Researcher: The target is the transcriptional regulator MraZ from a Betaproteobacteria bacterium.

Target sequence: MFEGAAALTLDDKGRLSMPARHRETLATQYEGRITLTRHPDRCLVIYPRPVWEAKRAELAQMPFEAREWVRIIVGSARSLELDSAGRVLVPAELRTVAGLERDVVLIGLENRLELWDAATRAEHEKAALEAGVPDAFKRFIF

Starting minibinder: GSPPPAGSPLARAFYKTLVIAQIELQEMPGENEERVAELERRFEATGDPELLRELREIVEELRRRQAAQ

Here is the predicted structure of the unmutated complex.
Amino acid sequence: MFEGAAALTLDDKGRLSMPARHRETLATQYEGRITLTRHPDRCLVIYPRPVWEAKRAELAQMPFEAREWVRIIVGSARSLELDSAGRVLVPAELRTVAGLERDVVLIGLENRLELWDAATRAEHEKAALEAGVPDAFKRFIF
Amino acid sequence: GSPPPAGSPLARAFYKTLVIAQIELQEMPGENEERVAELERRFEATGDPELLRELREIVEELRRRQAAQ
Repeated sequence: MFEGAAALTLDDKGRLSMPARHRETLATQYEGRITLTRHPDRCLVIYPRPVWEAKRAELAQMPFEAREWVRIIVGSARSLELDSAGRVLVPAELRTVAGLERDVVLIGLENRLELWDAATRAEHEKAALEAGVPDAFKRFIF
Repeated sequence: GSPPPAGSPLARAFYKTLVIAQIELQEMPGENEERVAELERRFEATGDPELLRELREIVEELRRRQAAQ
């Protein structure tokens, strides 16, 4: 559903202009309704609202030792809507925790999007490439 | 030369600019793909700050062409 990466900029108010391919999916299938929250990797996740509702139910089933991260993920969640121009204001608190500056990268991951500061995304990608293919991928047929 | 240490301001700026360029090249393939790949190889080998300037010029060019579409 959501695929590929896009290099974008936040405007001076912190608005993200959703790429047209994703905007159309969000508008036609999800009424432009999304939820943003933080991810342990210092990025934001953007869920269509029904996908977030399923994820929240999944988080409610996590064992007790995960409770602080459940609080972080659910407690940081902001339910928003795309405006008529296909933009969304990324809340300032979420921009801060994800380290978002002007240059950002949006990644489609089938049922959700991730929003990364471009410098942070580059660091994560370089570190992953330097670490090599993890054991989970050694039996995967490309 | 040798590459600057990981996490240095120069390396962070270069790899930030590189990821932007690589993403924008997916939409606009052409001669710039080899130029960017060469800049990456040279930066990995030398750490030359001029390579960041060259890479930024490519990104600015790609963004101008995208805005004109």

Modeller: All the structures and binding effects we discuss are computed, and none is measured.

Researcher: The first candidate is V19L, in the binder's first helix, where valine rests against target A122. What happens?

Modeller: Predicted affinity increases, and this becomes the running best. Leucine keeps A122 and also reaches target R121. Its extra carbon probably lets it cover more of that target helix.

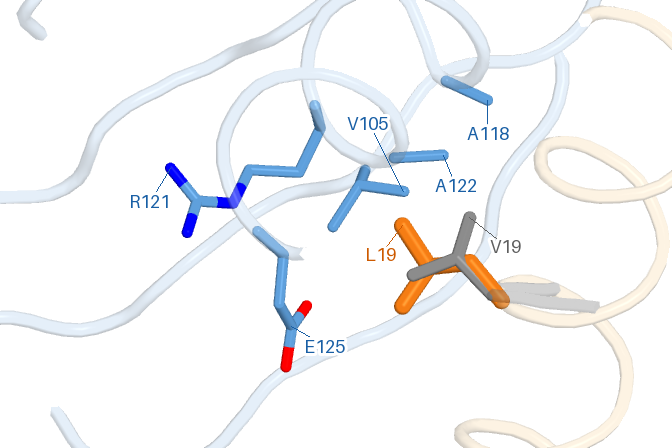
V19L beside target R121 and A122, with the old side chain gray, the new one orange and target residues blue. Throughout, dashed lines are the polar contacts of just the one model drawn; some don't hold up in repeat predictions, and the text doesn't count them.

Researcher: What about L19F, replacing the leucine that lies against target R121 and A122?

Modeller: The binder is less likely to bind, by the model, so leucine stays. Phenylalanine keeps both neighbours and adds target V105 and E125. Touching more residues need not mean fitting better, and the rigid ring may be too bulky here.

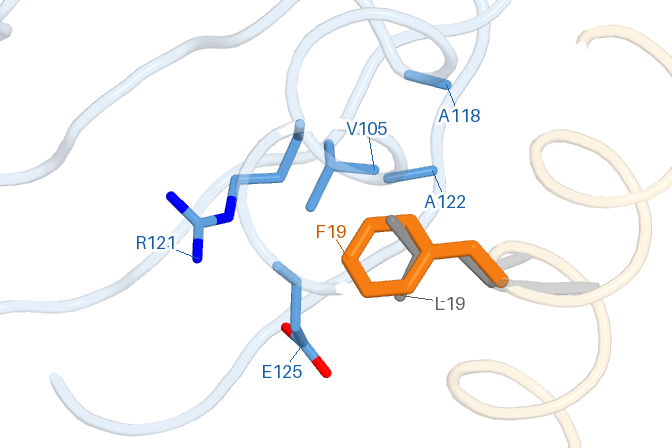
L19F among target V105, R121, A122 and E125.

Researcher: Also in the first helix, R12 touches target A119 and forms a salt bridge with target E123. How does R12M fare?

Modeller: It lowers predicted affinity and is set aside. Methionine finds no lasting partner, although binder K16 settles closer against target D103. The likely cost is the charge pair, which a neutral side chain cannot make.

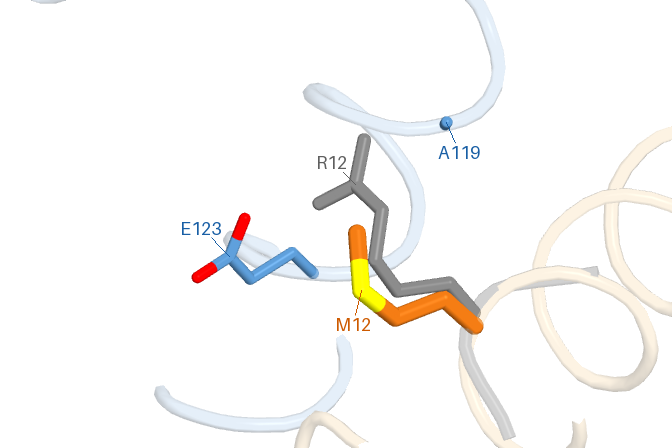
R12M near target A119 and E123.

Researcher: Binder K16 pairs with target D103 and lies along target A118 and A119. What does K16R do?

Modeller: Predicted affinity decreases, so lysine remains. Arginine still meets both alanines but loses the salt bridge, and binder I20 comes away from target A7. The charge is unchanged, which suggests that lysine's length and compact tip matter too.

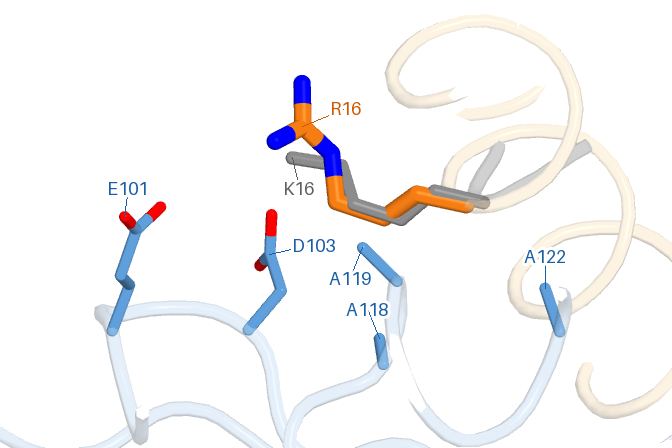
K16R with target D103, A118 and A119.

Researcher: The next candidate combines Y15F and E24Y in the first helix. Y15 leans on target K126, while E24 only grazes target A7.

Modeller: By the model, this pair is less likely to bind, and neither edit is kept. F15 still meets K126 and Y24 sits against A7, but binder I20 loses A7. The new tyrosine may displace I20, though the missing hydroxyl at position 15 could also contribute.

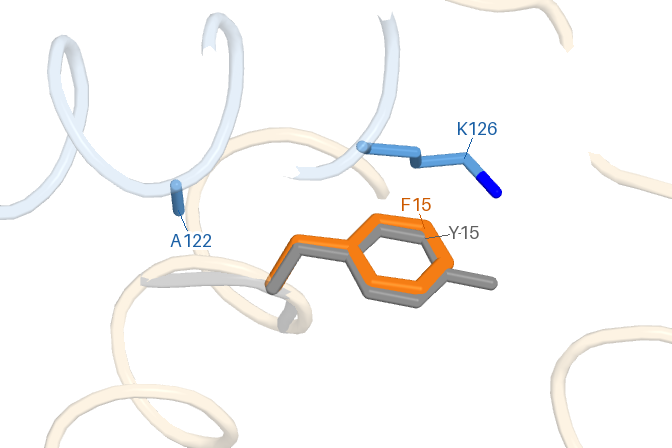
Y15F near target A122 and K126.

Researcher: And I20Q with E24K? Binder I20 nestles against target A7, D103 and A118, and E24 brushes A7.

Modeller: Predicted affinity falls sharply, and both are dropped. Q20 only skims A7 and D103, and K24 hardly reaches A7. Binder K16 draws closer to D103, but binder R63 loses its salt bridge to that residue and moves away from target R102. A polar amide plausibly fits this patch poorly, but the two edits cannot be separated.

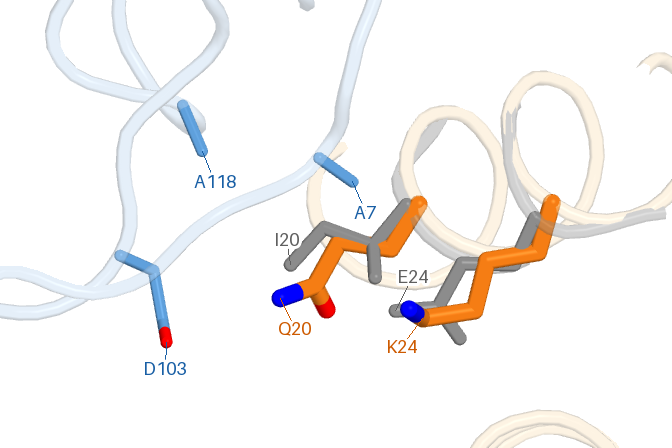
I20Q and E24K near target A7, D103 and A118.

Researcher: Further along the helix, binder E27 has no persistent contact with the target. What comes of E27L?

Modeller: A large decrease in predicted affinity, so glutamate stays. Leucine makes no lasting contact either, and the binder shifts on the target. The contacts do not explain this, though losing a negative charge near target R21 might matter.

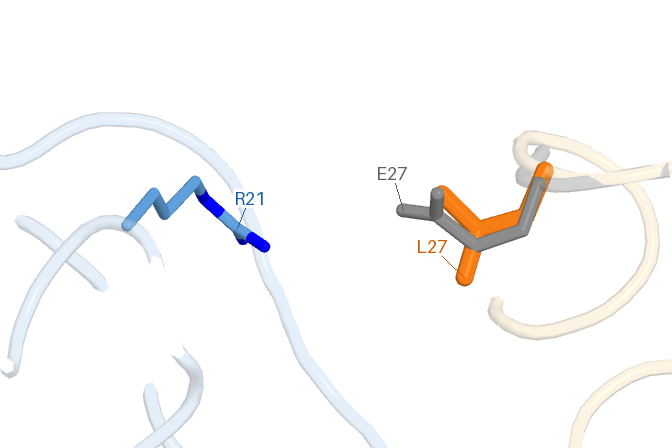
E27L near target R21.

Researcher: In the binder's third helix, R63 forms a salt bridge with target D103 while sitting near the like charge of target R102. How does R63Y compare?

Modeller: It is far less likely to bind, by the model, and is not kept. The binder has no reliable predicted placement, so I cannot assign tyrosine any contacts. The attraction to D103 presumably outweighs any repulsion from R102.

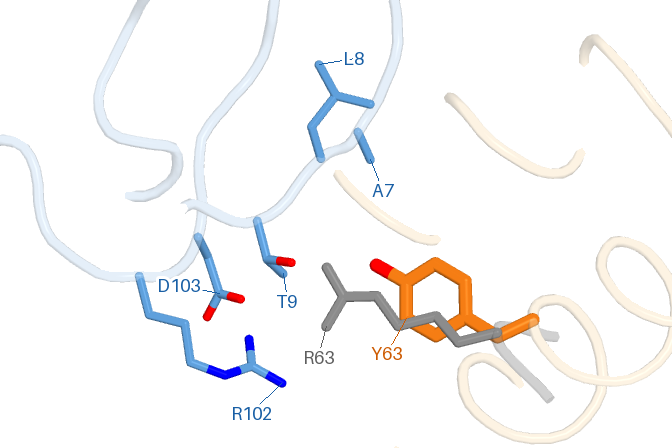
R63Y with target T9, R102 and D103.

Researcher: Now take S2G with E24I. Binder S2 is in the N-terminal loop without a regular target partner, and E24 just skims target A7.

Modeller: Predicted affinity rises, and both edits enter the running best. G2 remains without a partner and I24 still only skims A7, but binder E27 gains a salt bridge with target R21. Removing a nearby negative charge might help E27 settle there, although neither edit can be credited alone.

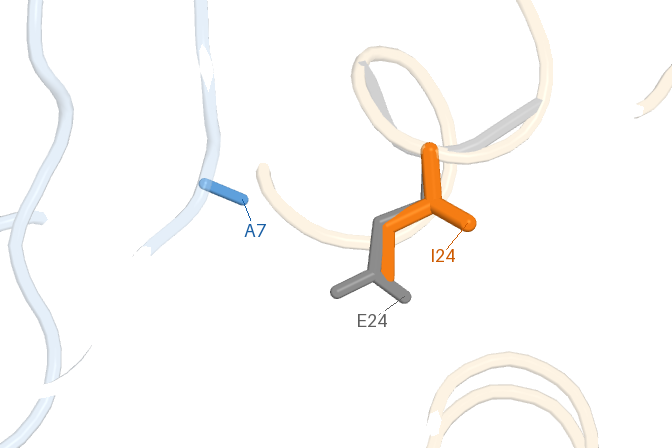
E24I beside target A7.

Researcher: What about R12Q with K16V? Binder R12 rests on and pairs with target E123, while K16 pairs with target D103 and touches target A118 and A119.

Modeller: The prediction is a steep loss of affinity, so both basic residues stay. Q12 has no stable contact, and V16 keeps only the alanines. Losing both salt bridges is the likely cause, consistent with the earlier single edits at these positions.

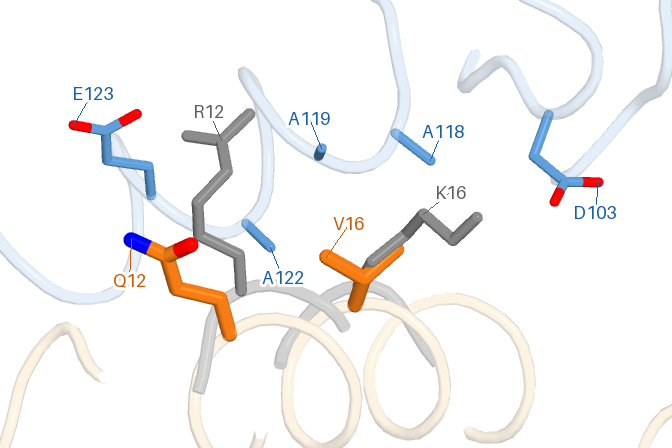
K16V and R12Q near target D103, A118, A119 and E123.

Researcher: Binder T17, in the first helix, makes no sustained target contact. What is the result of T17N?

Modeller: The binder becomes more likely to bind, by the model, and N17 joins the running best. Asparagine has no target partner either, but neighbouring K16 now lies against target D103 as well as pairing with it. The effect may be indirect. That contact also appears in candidates that fare worse, so it is not a full explanation.

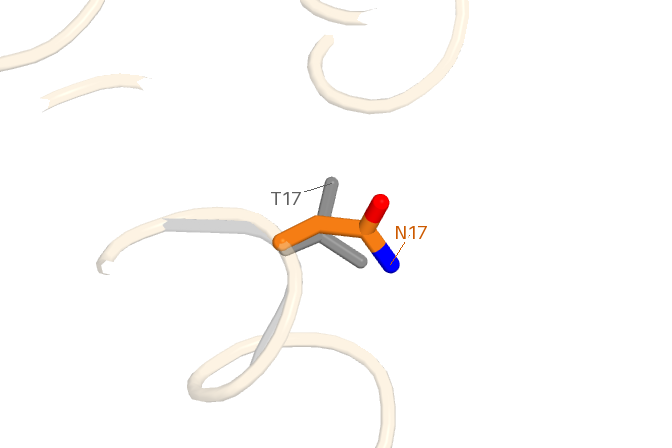
T17N, with no target residue close enough to be drawn.

Researcher: Another candidate joins L19D and E27R. Binder L19 sits against target R121 and A122, and E27 pairs with target R21.

Modeller: Predicted affinity drops greatly, and neither is carried forward. The binder adopts a different pose, with D19 touching target T120 and forming a salt bridge with target R42. R27 meets target A127, E130 and A131, pairing with E130. These new bridges apparently cannot replace the original fit, which either edit could have disrupted.

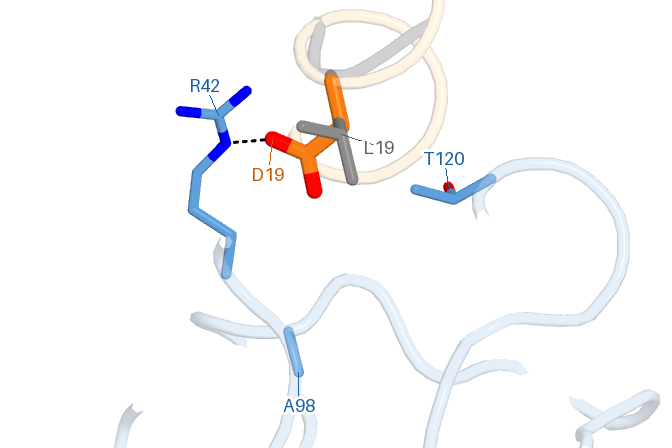
L19D near target R42, A98 and T120, with the old binder laid onto the new pose.

Researcher: How about I20H with E44F? Binder I20 contacts target A7, D103 and A118, and E44, in the second helix, lightly touches target K126.

Modeller: This candidate is much less likely to bind, by the model, and the running best stands. H20 meets target A7, L8 and D103 and hydrogen-bonds to the backbone of target V104, while F44 has no lasting contact. Binder L19 gains target V105 and I24 presses closer to A7, but Y15 loses K126 and K16 fits less closely against D103. The ring at position 20 may reseat the helix unfavourably, though E44F could share the blame.

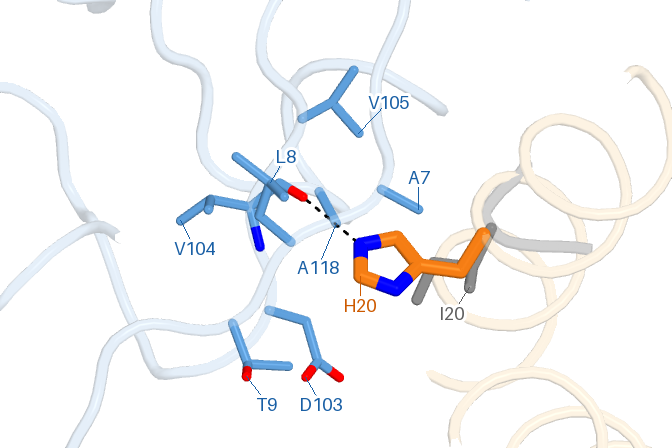
I20H among target A7, L8, D103 and V104.

Researcher: And I20T alone, replacing that same isoleucine against target A7, D103 and A118?

Modeller: Here predicted affinity decreases, so isoleucine is retained. Threonine only brushes A7 and A118, and binder K16 again loosens against D103. Threonine is branched like isoleucine but smaller and more polar. Together with the glutamine and histidine candidates, this suggests that the site prefers a substantial aliphatic side chain.

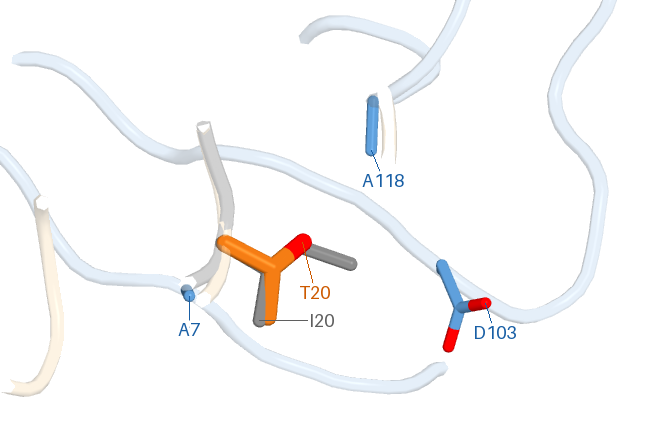
I20T near target A7, D103 and A118.

Researcher: Binder K16 lies against target D103, A118 and A119, with its salt bridge to D103. What follows from K16H?

Modeller: Modelled affinity decreases substantially, and lysine stays. Histidine touches D103 and A119 and hydrogen-bonds to D103, but the salt bridge and A118 are lost, and binder I20 leaves target A7. A short, mostly neutral ring seems a poor substitute for the charge pair, which arginine and valine also fail to make.

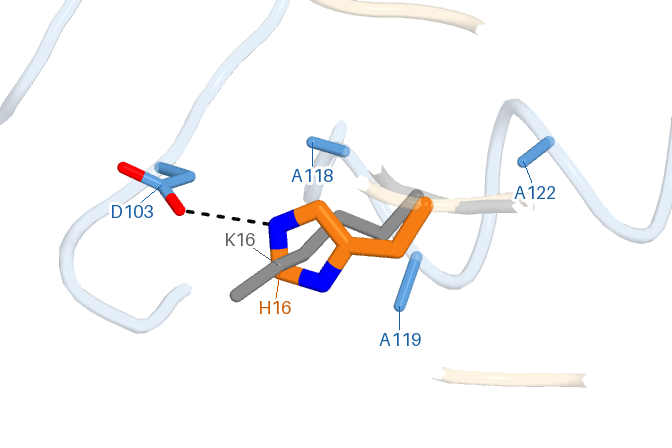
K16H with target D103, A118 and A119.

Researcher: What does L19D do on its own, in place of the leucine against target R121 and A122?

Modeller: It makes binding far less likely, by the model, and is discarded. No dependable pose emerges, so there are no new contacts to describe. Placing a carboxylate where leucine meets the target helix is probably costly. This edit causes a large predicted loss even without E27R.

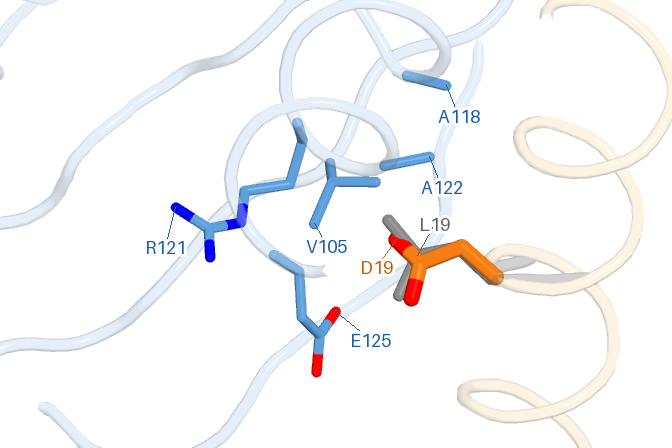
L19D near target V105, R121, A122 and E125.

Researcher: Which design comes out best overall, and what does this target want from a binder?

Modeller: The best carries S2G, T17N, V19L and E24I. It is far more likely to bind than the starting design, by the model, and its interface is predicted with confidence.

Final sequence: GGPPPAGSPLARAFYKNLLIAQIILQEMPGENEERVAELERRFEATGDPELLRELREIVEELRRRQAAQ

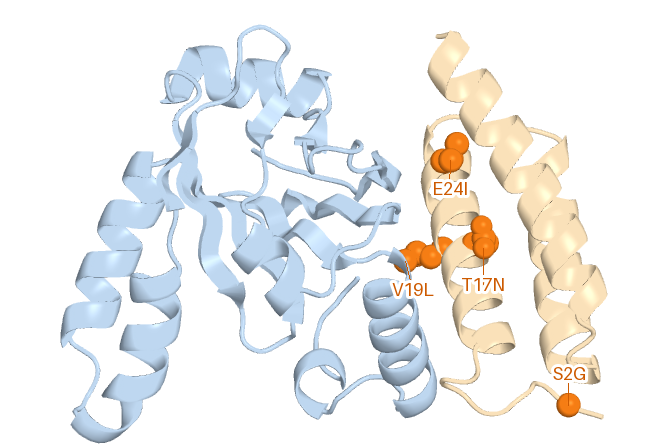
The whole final complex, with the target pale blue, the binder pale orange and side chains that differ from the start as orange spheres.

Modeller: The predictions favor an aliphatic face on the binder's first helix: leucine at 19 against target R121 and A122, and isoleucine at 20 against target A7, D103 and A118. Binder I23 covers target A5, A6, A7 and V105, and Y15 meets target K126, though neither is tested alone.

Around that face, they favor complementary charges. Binder R12 pairs with target D117 and E123, K16 and R63 with target D103, and E27 with target R21. Position 16 appears to need lysine specifically. The edits to avoid, by these predictions, are those that remove these charges, put a bulky ring or an acid at 19, or make position 20 smaller or more polar.